The starting design is a helical minibinder of 65 residues that sits with its second and third helices against a polymerase beta nucleotidyltransferase domain-containing protein from Sulfoacidibacillus ferrooxidans. All structures and binding effects here are computed, not measured.

Target sequence: MEKMDQEDQEDQEDQEDQEDQEDQEDQEDQEDQEDQRNRILEHVRQFVLTTLKEYPCKIYLFGSFARGEDQGSSDIDIAIEGPAAVPTQLLLEIQQQLEESTIPYRVDVVDVYHASETLQTEIYKEGIEWTV

Starting binder: LEELIREIRRAFRNDPRLARKIIRFVEEWRENGGDSEEARAIFYYYKRRVRRTSPRLYRLFEELA

The two are predicted to dock like this:
Amino acid sequence: MEKMDQEDQEDQEDQEDQEDQEDQEDQEDQEDQEDQRNRILEHVRQFVLTTLKEYPCKIYLFGSFARGEDQGSSDIDIAIEGPAAVPTQLLLEIQQQLEESTIPYRVDVVDVYHASETLQTEIYKEGIEWTV
Amino acid sequence: LEELIREIRRAFRNDPRLARKIIRFVEEWRENGGDSEEARAIFYYYKRRVRRTSPRLYRLFEELA
């Protein structure tokens, strides 16, 4: 149902300005949290694709974000699969640029070439390839 | 803005990486405002994290909007 917004809007007003009831009141201060998460994730996707546009590679989202199990403090896990090992300086540059950005999630970037067999299997089984 | 930055550092003293990202975000927000959907999404993310950490900082964040 809906909605549920409570049909008793007065309960909300009576109980507080900034106390426990704020969880339900956050609707006026927030867009849908899922939409917010998706917009930030899309921003990360565009950033990564742009940064790597000159490097022939496949890029995968994996981990909790790929499974839809992410929470507010979850890391975004990205894998890069190039024709050979990704140059170390390129990996460091991408990670530093993400760290220096306003993007609030920690972003882990891994090279598929150096990933364990178990991690490679996870990436190929559950990963979502990011394409232009 | 100086008061807000001091409160961010204090509230997140145990996570200086997050503190630096929030400060960077606030500085950019003051220059550019919430003109993009990405900036608004990031604003609400940080507002939720701040709310769980410091009621005072949360009130300062609401005044940014």

Binder helix 2 lies where a target helix ends in L98, E99 and E100 and runs into a loop from S101 to R106. There the binder's R17 forms a salt bridge with target E99, its K21 and R24 hydrogen-bond to the target backbone, and its F25 rests on target T102. Binder helix 3 follows the target helix bearing Q33, Q36, R39, I40 and H43, and also reaches target loop residues G72, P104 and Y105. Each round alters the baseline, the best design so far.

Round 1 tries K21Q, which ranks far lower than the start. The binder's lysine hydrogen-bonds to the backbone of target L98, E99, S101 and I103, whereas the glutamine variant cannot be placed reliably. The end of a helix exposes carbonyl oxygens that suit a positive charge, and a shorter, neutral amide probably serves them poorly.

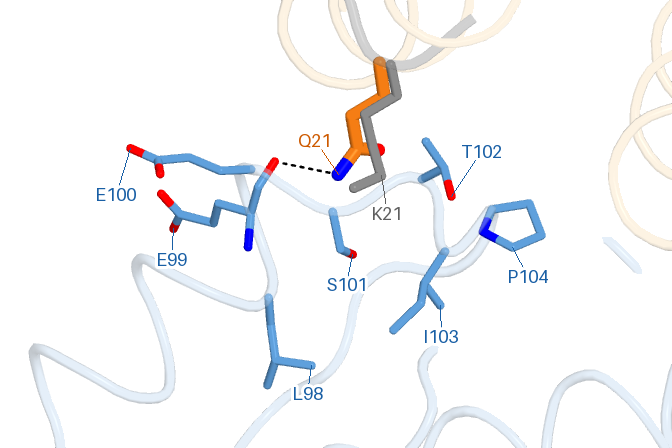
K21Q beside target L98 to P104, with the old side chain in gray, the new one in orange and target residues in blue. The close-ups each come from a single predicted structure, whose polar contacts are dashed; a bond that most other predictions lack is treated as absent in the text.

In round 2, K21R/E28Q is predicted to be very harmful. Binder E28 only grazes target T102 in the baseline, and the variant has no dependable pose. Arginine keeps the charge of K21, but its broad, flat tip may fit the backbone site less well. The effects of the two replacements cannot be separated.

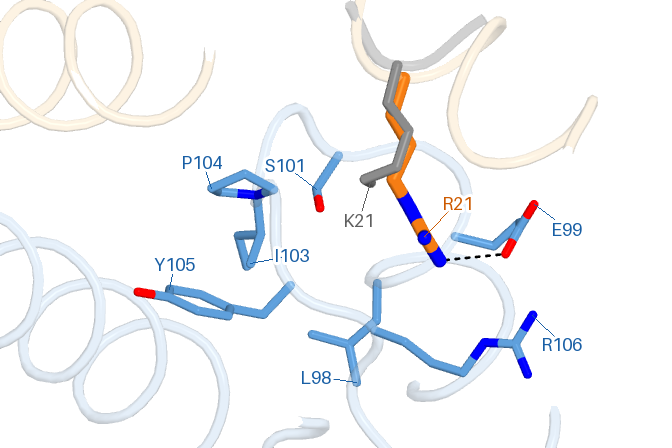
K21R with target L98, E99, S101 and I103 to R106.

Round 3 makes F61Y/E62V in helix 4 and ranks about level, so the baseline stays. Binder position 61 has no lasting target contact with either ring. Valine removes the like-charge pairing of binder E62 with target D29, while binder Y46 loses its hydrogen bond to the backbone of target T102.

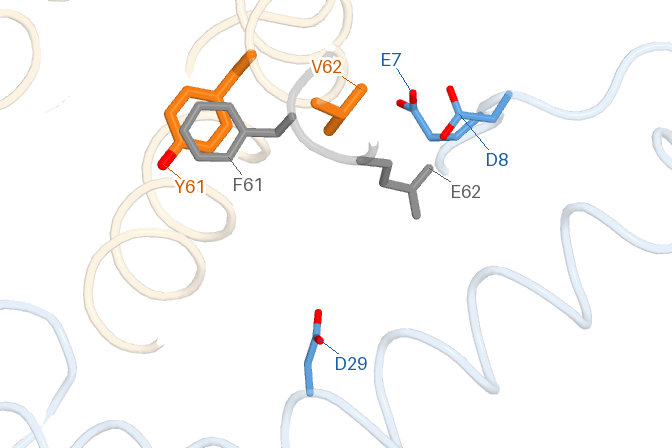
F61Y/E62V with target E7, D8 and D29.

A41I, in round 4, ranks much lower. The binder's alanine fits against target Q36 and I40, and with isoleucine no trustworthy pose emerges. The helices probably come too close here to admit a larger, branched side chain.

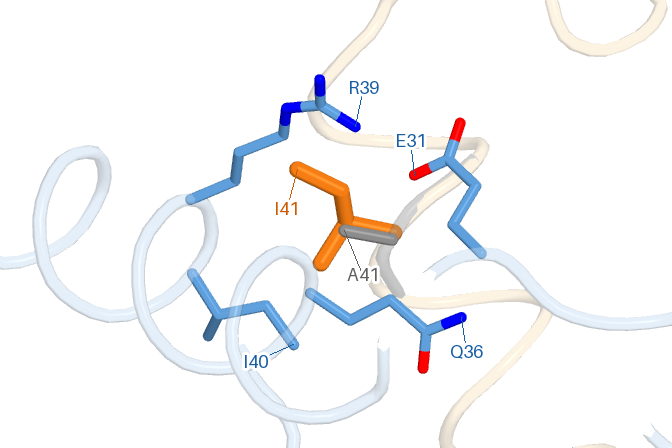
A41I laid onto the earlier pose, with target Q36, R39 and I40.

Round 5 brings I42M/Y45H, which ranks higher and becomes the baseline. Binder I42 touches target I40 and P104, and methionine extends this to H43, T102 and I103. Histidine at binder position 45 keeps the tyrosine's packing on target G72, P104 and Y105 but gives up its hydrogen bond to the G72 backbone. Binder K21 also gains a hydrogen bond to target S101. A flexible methionine plausibly fills the space between target helix and loop better, though neither replacement is tested alone.

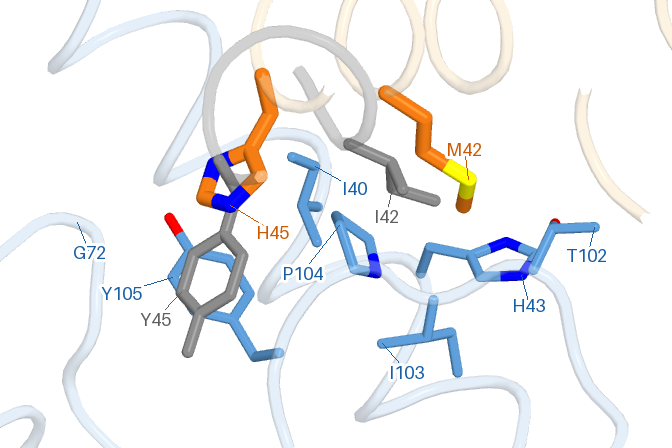
I42M/Y45H with target I40, H43, G72 and T102 to Y105.

Round 6 introduces R49F, and the design ranks far lower. The binder's arginine only brushes target G72, S73 and P104. Phenylalanine settles on G72, and the binder shifts. New contacts appear, including a salt bridge from binder D15 to target R106, but binder K21 loses its backbone hydrogen bonds to target E99 and S101. That disturbance may outweigh the gains.

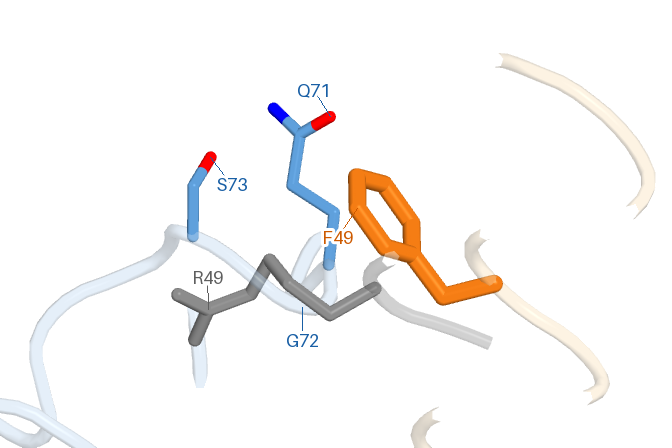
R49F with target Q71, G72 and S73, the old binder laid onto the new pose.

The pair in round 7, E38G/R51Q, is predicted to be strongly harmful. Binder E38 leans on target H43, and binder R51, paired with target D26 at the start, now bridges to target D14. Both contacts vanish, the pose moves, and binder K21 and H45 lose some of theirs. Glycine offers no side chain for packing and tends to weaken helices, which could explain part of the drop.

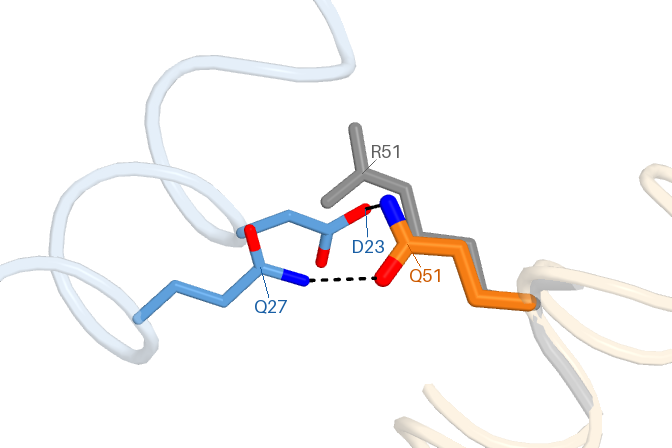
R51Q with target D23 and Q27, the old binder laid onto the new pose.

Round 8 tests P55Q, which is predicted to be harmless but is not kept. Neither residue at this helix 4 position holds on to the target, and the loss of packing between binder K21 and target E99 has no evident cost.

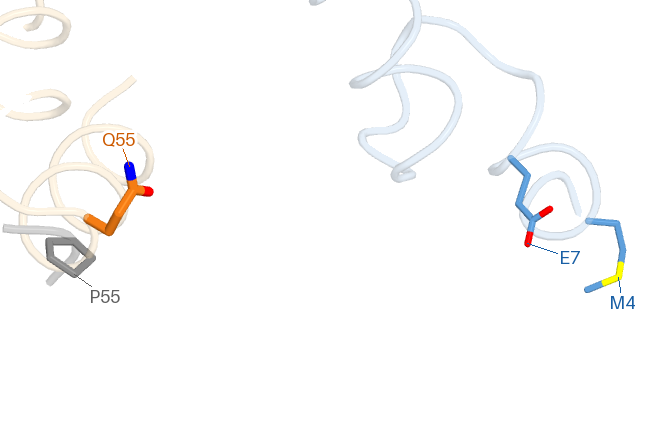
P55Q with target M4 and E7.

With K21E/R49L, round 9 ranks much lower. No reliable pose remains to compare with the backbone bonds of binder K21 or the light loop contacts of binder R49. A negative charge should be unwelcome among the target's carbonyl oxygens, although the leucine may share the blame.

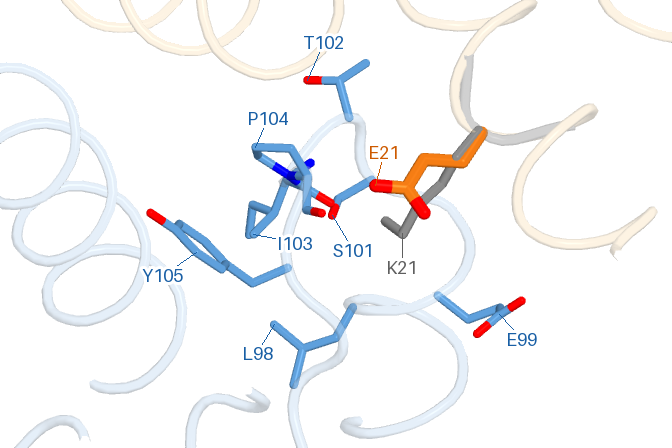
K21E laid onto the earlier pose, with target L98, E99 and S101 to Y105.

In round 10, E38V is predicted to be helpful and joins the baseline. Valine lies against target H43 just as glutamate does, so the contacts alone do not explain the gain. A compact nonpolar group may cover the histidine ring without the cost of shielding a charge from water. This would also fit round 7, where glycine leaves the ring uncovered.

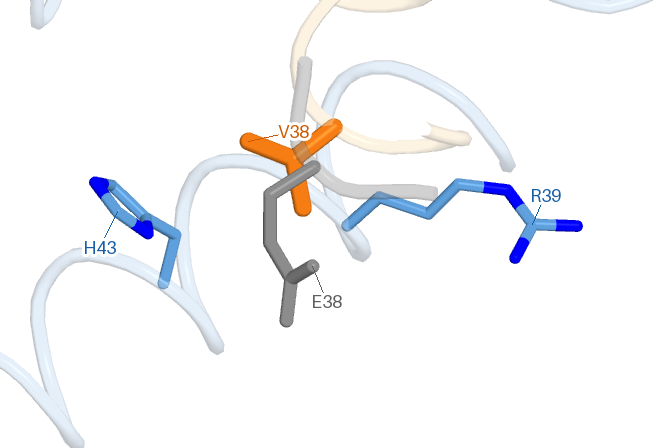
E38V with target R39 and H43.

Round 11 combines R17L/K21R and ranks about the same, leaving the baseline in place. Leucine gives up the salt bridge to target E99 and hardly reaches that residue. Arginine at binder position 21 retains hydrogen bonds to the target's L98 backbone and to S101, drops the other backbone bonds, and lies against target E99 and T102. Arginine is therefore tolerated in at least this setting.

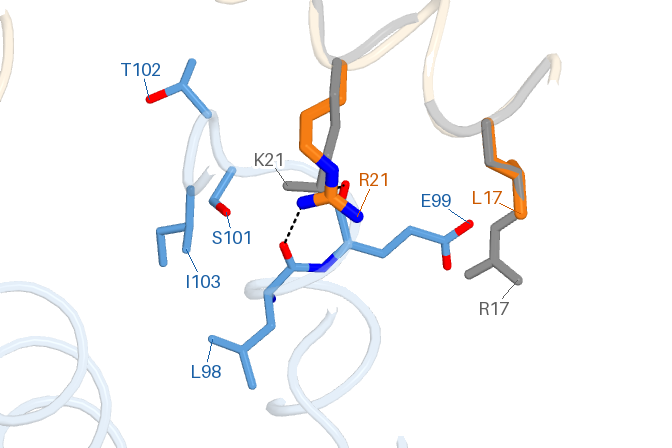
R17L/K21R with target L98, E99 and S101 to I103.

R51S, in round 12, is predicted to be harmless and is not carried forward. Binder R51 has no persistent partner in this baseline, nor does serine, while binder H45 picks up contact with target I40. The arginine's earlier salt bridges to the target's acidic N-terminal stretch look dispensable.

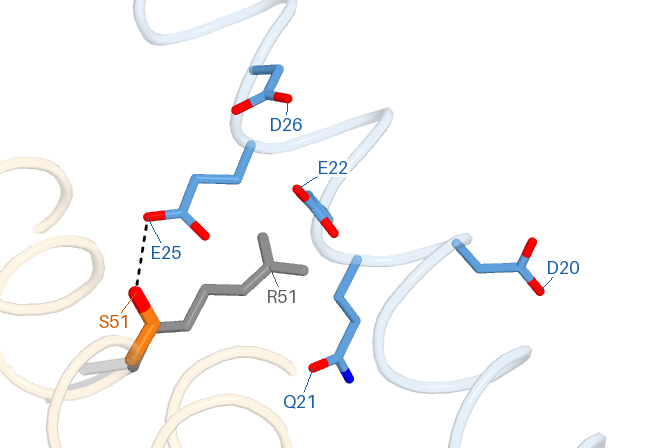
R51S with target D20 to E22, E25 and D26.

Round 13 makes R17F/E28Y, which ranks higher, and both replacements enter the baseline. Phenylalanine trades the salt bridge with target E99 for packing across target E99, Y105 and R106. Tyrosine rests on target T102, which glutamate scarcely reaches, and binder R49 now lies against target G72 and S73. The rings probably cover more surface on either side of binder K21, but their separate shares are unknown.

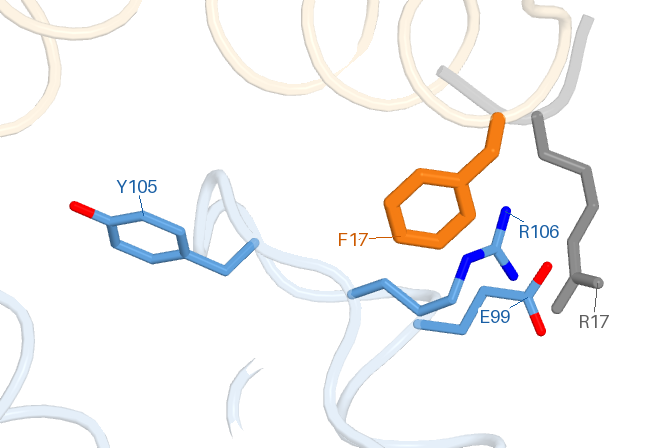
R17F with target E99, Y105 and R106.

In round 14, F25Q/Y46W ranks far lower. Glutamine keeps little of the phenylalanine's contact with target T102. Tryptophan stays on target P104 but lacks the tyrosine's hydrogen bond to the T102 backbone, and binder F17, K21 and Y44 each lose some packing. Either replacement could be responsible, as both loosen the fit around the same threonine.

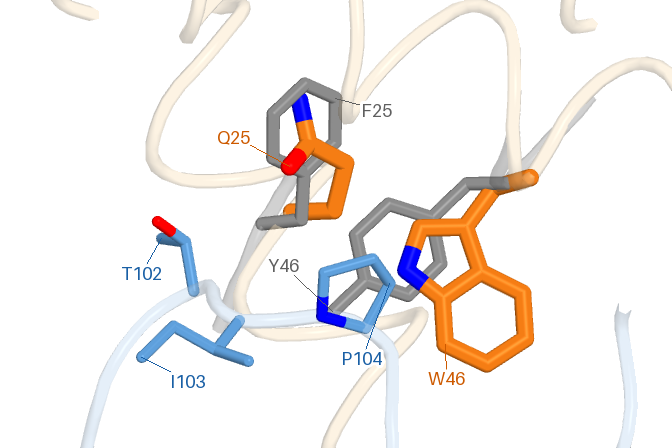
F25Q/Y46W with target T102, I103 and P104.

Round 15 tries F17H/R49N, which is predicted to be harmful. Histidine hydrogen-bonds to target E99 and still touches target R106, but leaves Y105. Asparagine loses the arginine's hold on target G72 and S73, which by now includes a backbone hydrogen bond. Binder H45 and Y46 gain bonds to the target backbone, while binder K21 loses packing. The added polar contacts apparently do not make up for the reduced coverage.

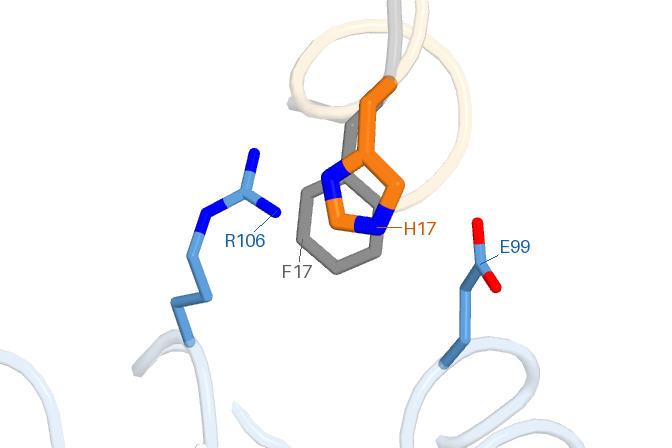
F17H with target E99 and R106, the old binder laid onto the new pose.

K21R/Y44D ranks much lower in round 16. Arginine keeps most of the lysine's hydrogen bonds but loses the one to the target E99 backbone, along with packing on target I103. Aspartate touches target Q36, as the tyrosine does, and adds a hydrogen bond to it. These modest changes do not explain so large a fall. Poorer arginine fit, the missing ring and a new negative charge near an acidic target region are all candidates.

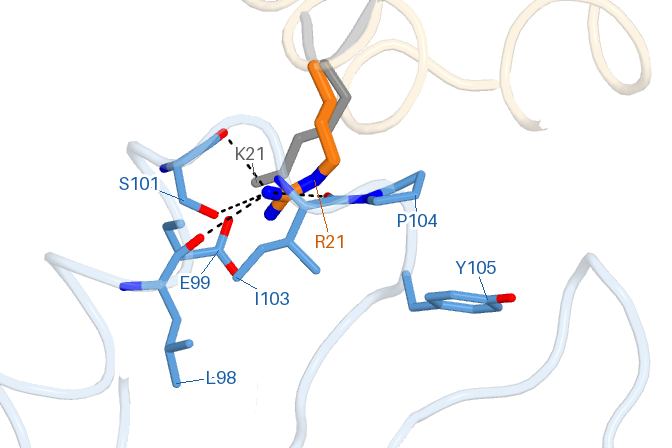
K21R with target L98, E99, S101 and I103 to Y105, the old binder laid onto the new pose.

Round 17, I22T/E37P, leaves the ranking about unchanged and is not adopted. Binder position 22 makes no regular target contact either way. Proline stays against target R39 without the glutamate's salt bridge, suggesting that this charge pair is not essential. Binder R49 moves its backbone hydrogen bond from target G72 to P104, and some packing on target G72 and E100 is lost.

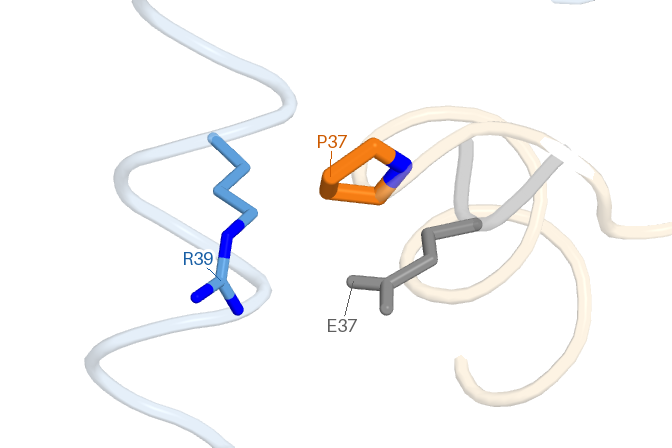
E37P with target R39.

In round 18, F25N/R49D is predicted to be severely harmful. The baseline has binder F25 on target T102 and binder R49 on target G72 and S73, while the variant cannot be positioned with confidence. Asparagine lacks the ring's surface, and aspartate cannot donate the arginine's hydrogen bond, so both may contribute.

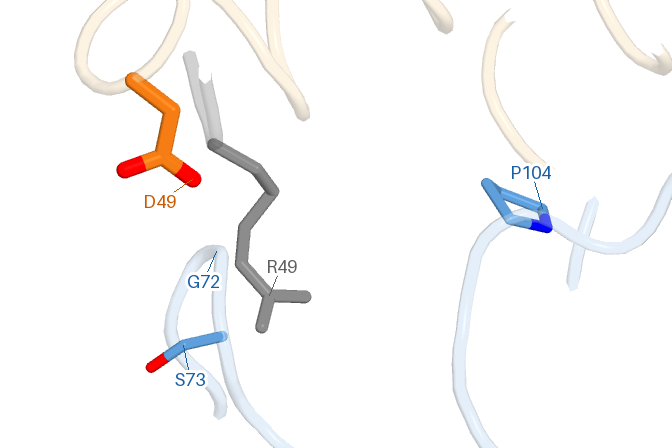
R49D with target G72, S73 and P104.

The best design overall comes from round 13 and carries R17F/E28Y/E38V/I42M/Y45H. It ranks far higher than the start, and its interface is predicted with confidence.

Final binder: LEELIREIRRAFRNDPFLARKIIRFVEYWRENGGDSEVARAMFYHYKRRVRRTSPRLYRLFEELA

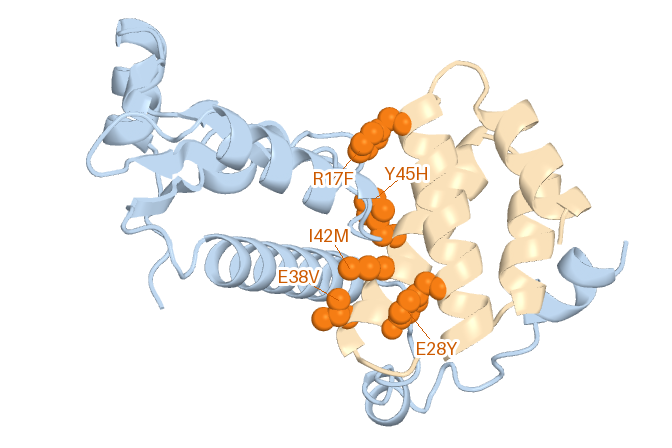
The whole final complex, with the target in pale blue, the binder in pale orange and side chains that differ from the start as orange spheres.

On binder helix 2, the predictions favor a lysine at position 21, bonded to the backbone of target L98, E99, S101 and I103. Glutamine there fares badly, as does the pair containing glutamate, and arginine holds level in only one of three pairings. The favored neighbors are aromatic, with binder F17 over target E99, Y105 and R106, and binder F25 and Y28 on target T102, although the evidence for these comes from paired replacements.

On binder helix 3, the predictions favor a small alanine at 41 against target Q36 and I40, and a compact nonpolar valine at 38 on target H43. They also favor methionine at 42 together with histidine at 45, spanning target I40 and the loop around P104. Binder Y44, Y46 and R49 are worth keeping, since every variant that changes them ranks lower, though only R49 is replaced alone. Bulk at 41 and phenylalanine at 49 are best avoided and, less certainly, so are glycine at 38, small polar residues at 25 and new acids at 44 or 49. Changes at binder positions 51, 55, 61 and 62 show little predicted effect unless paired with one nearer the core, so close fit to the target's helices and loops appears to matter more than charge pairing with its acidic N-terminal stretch.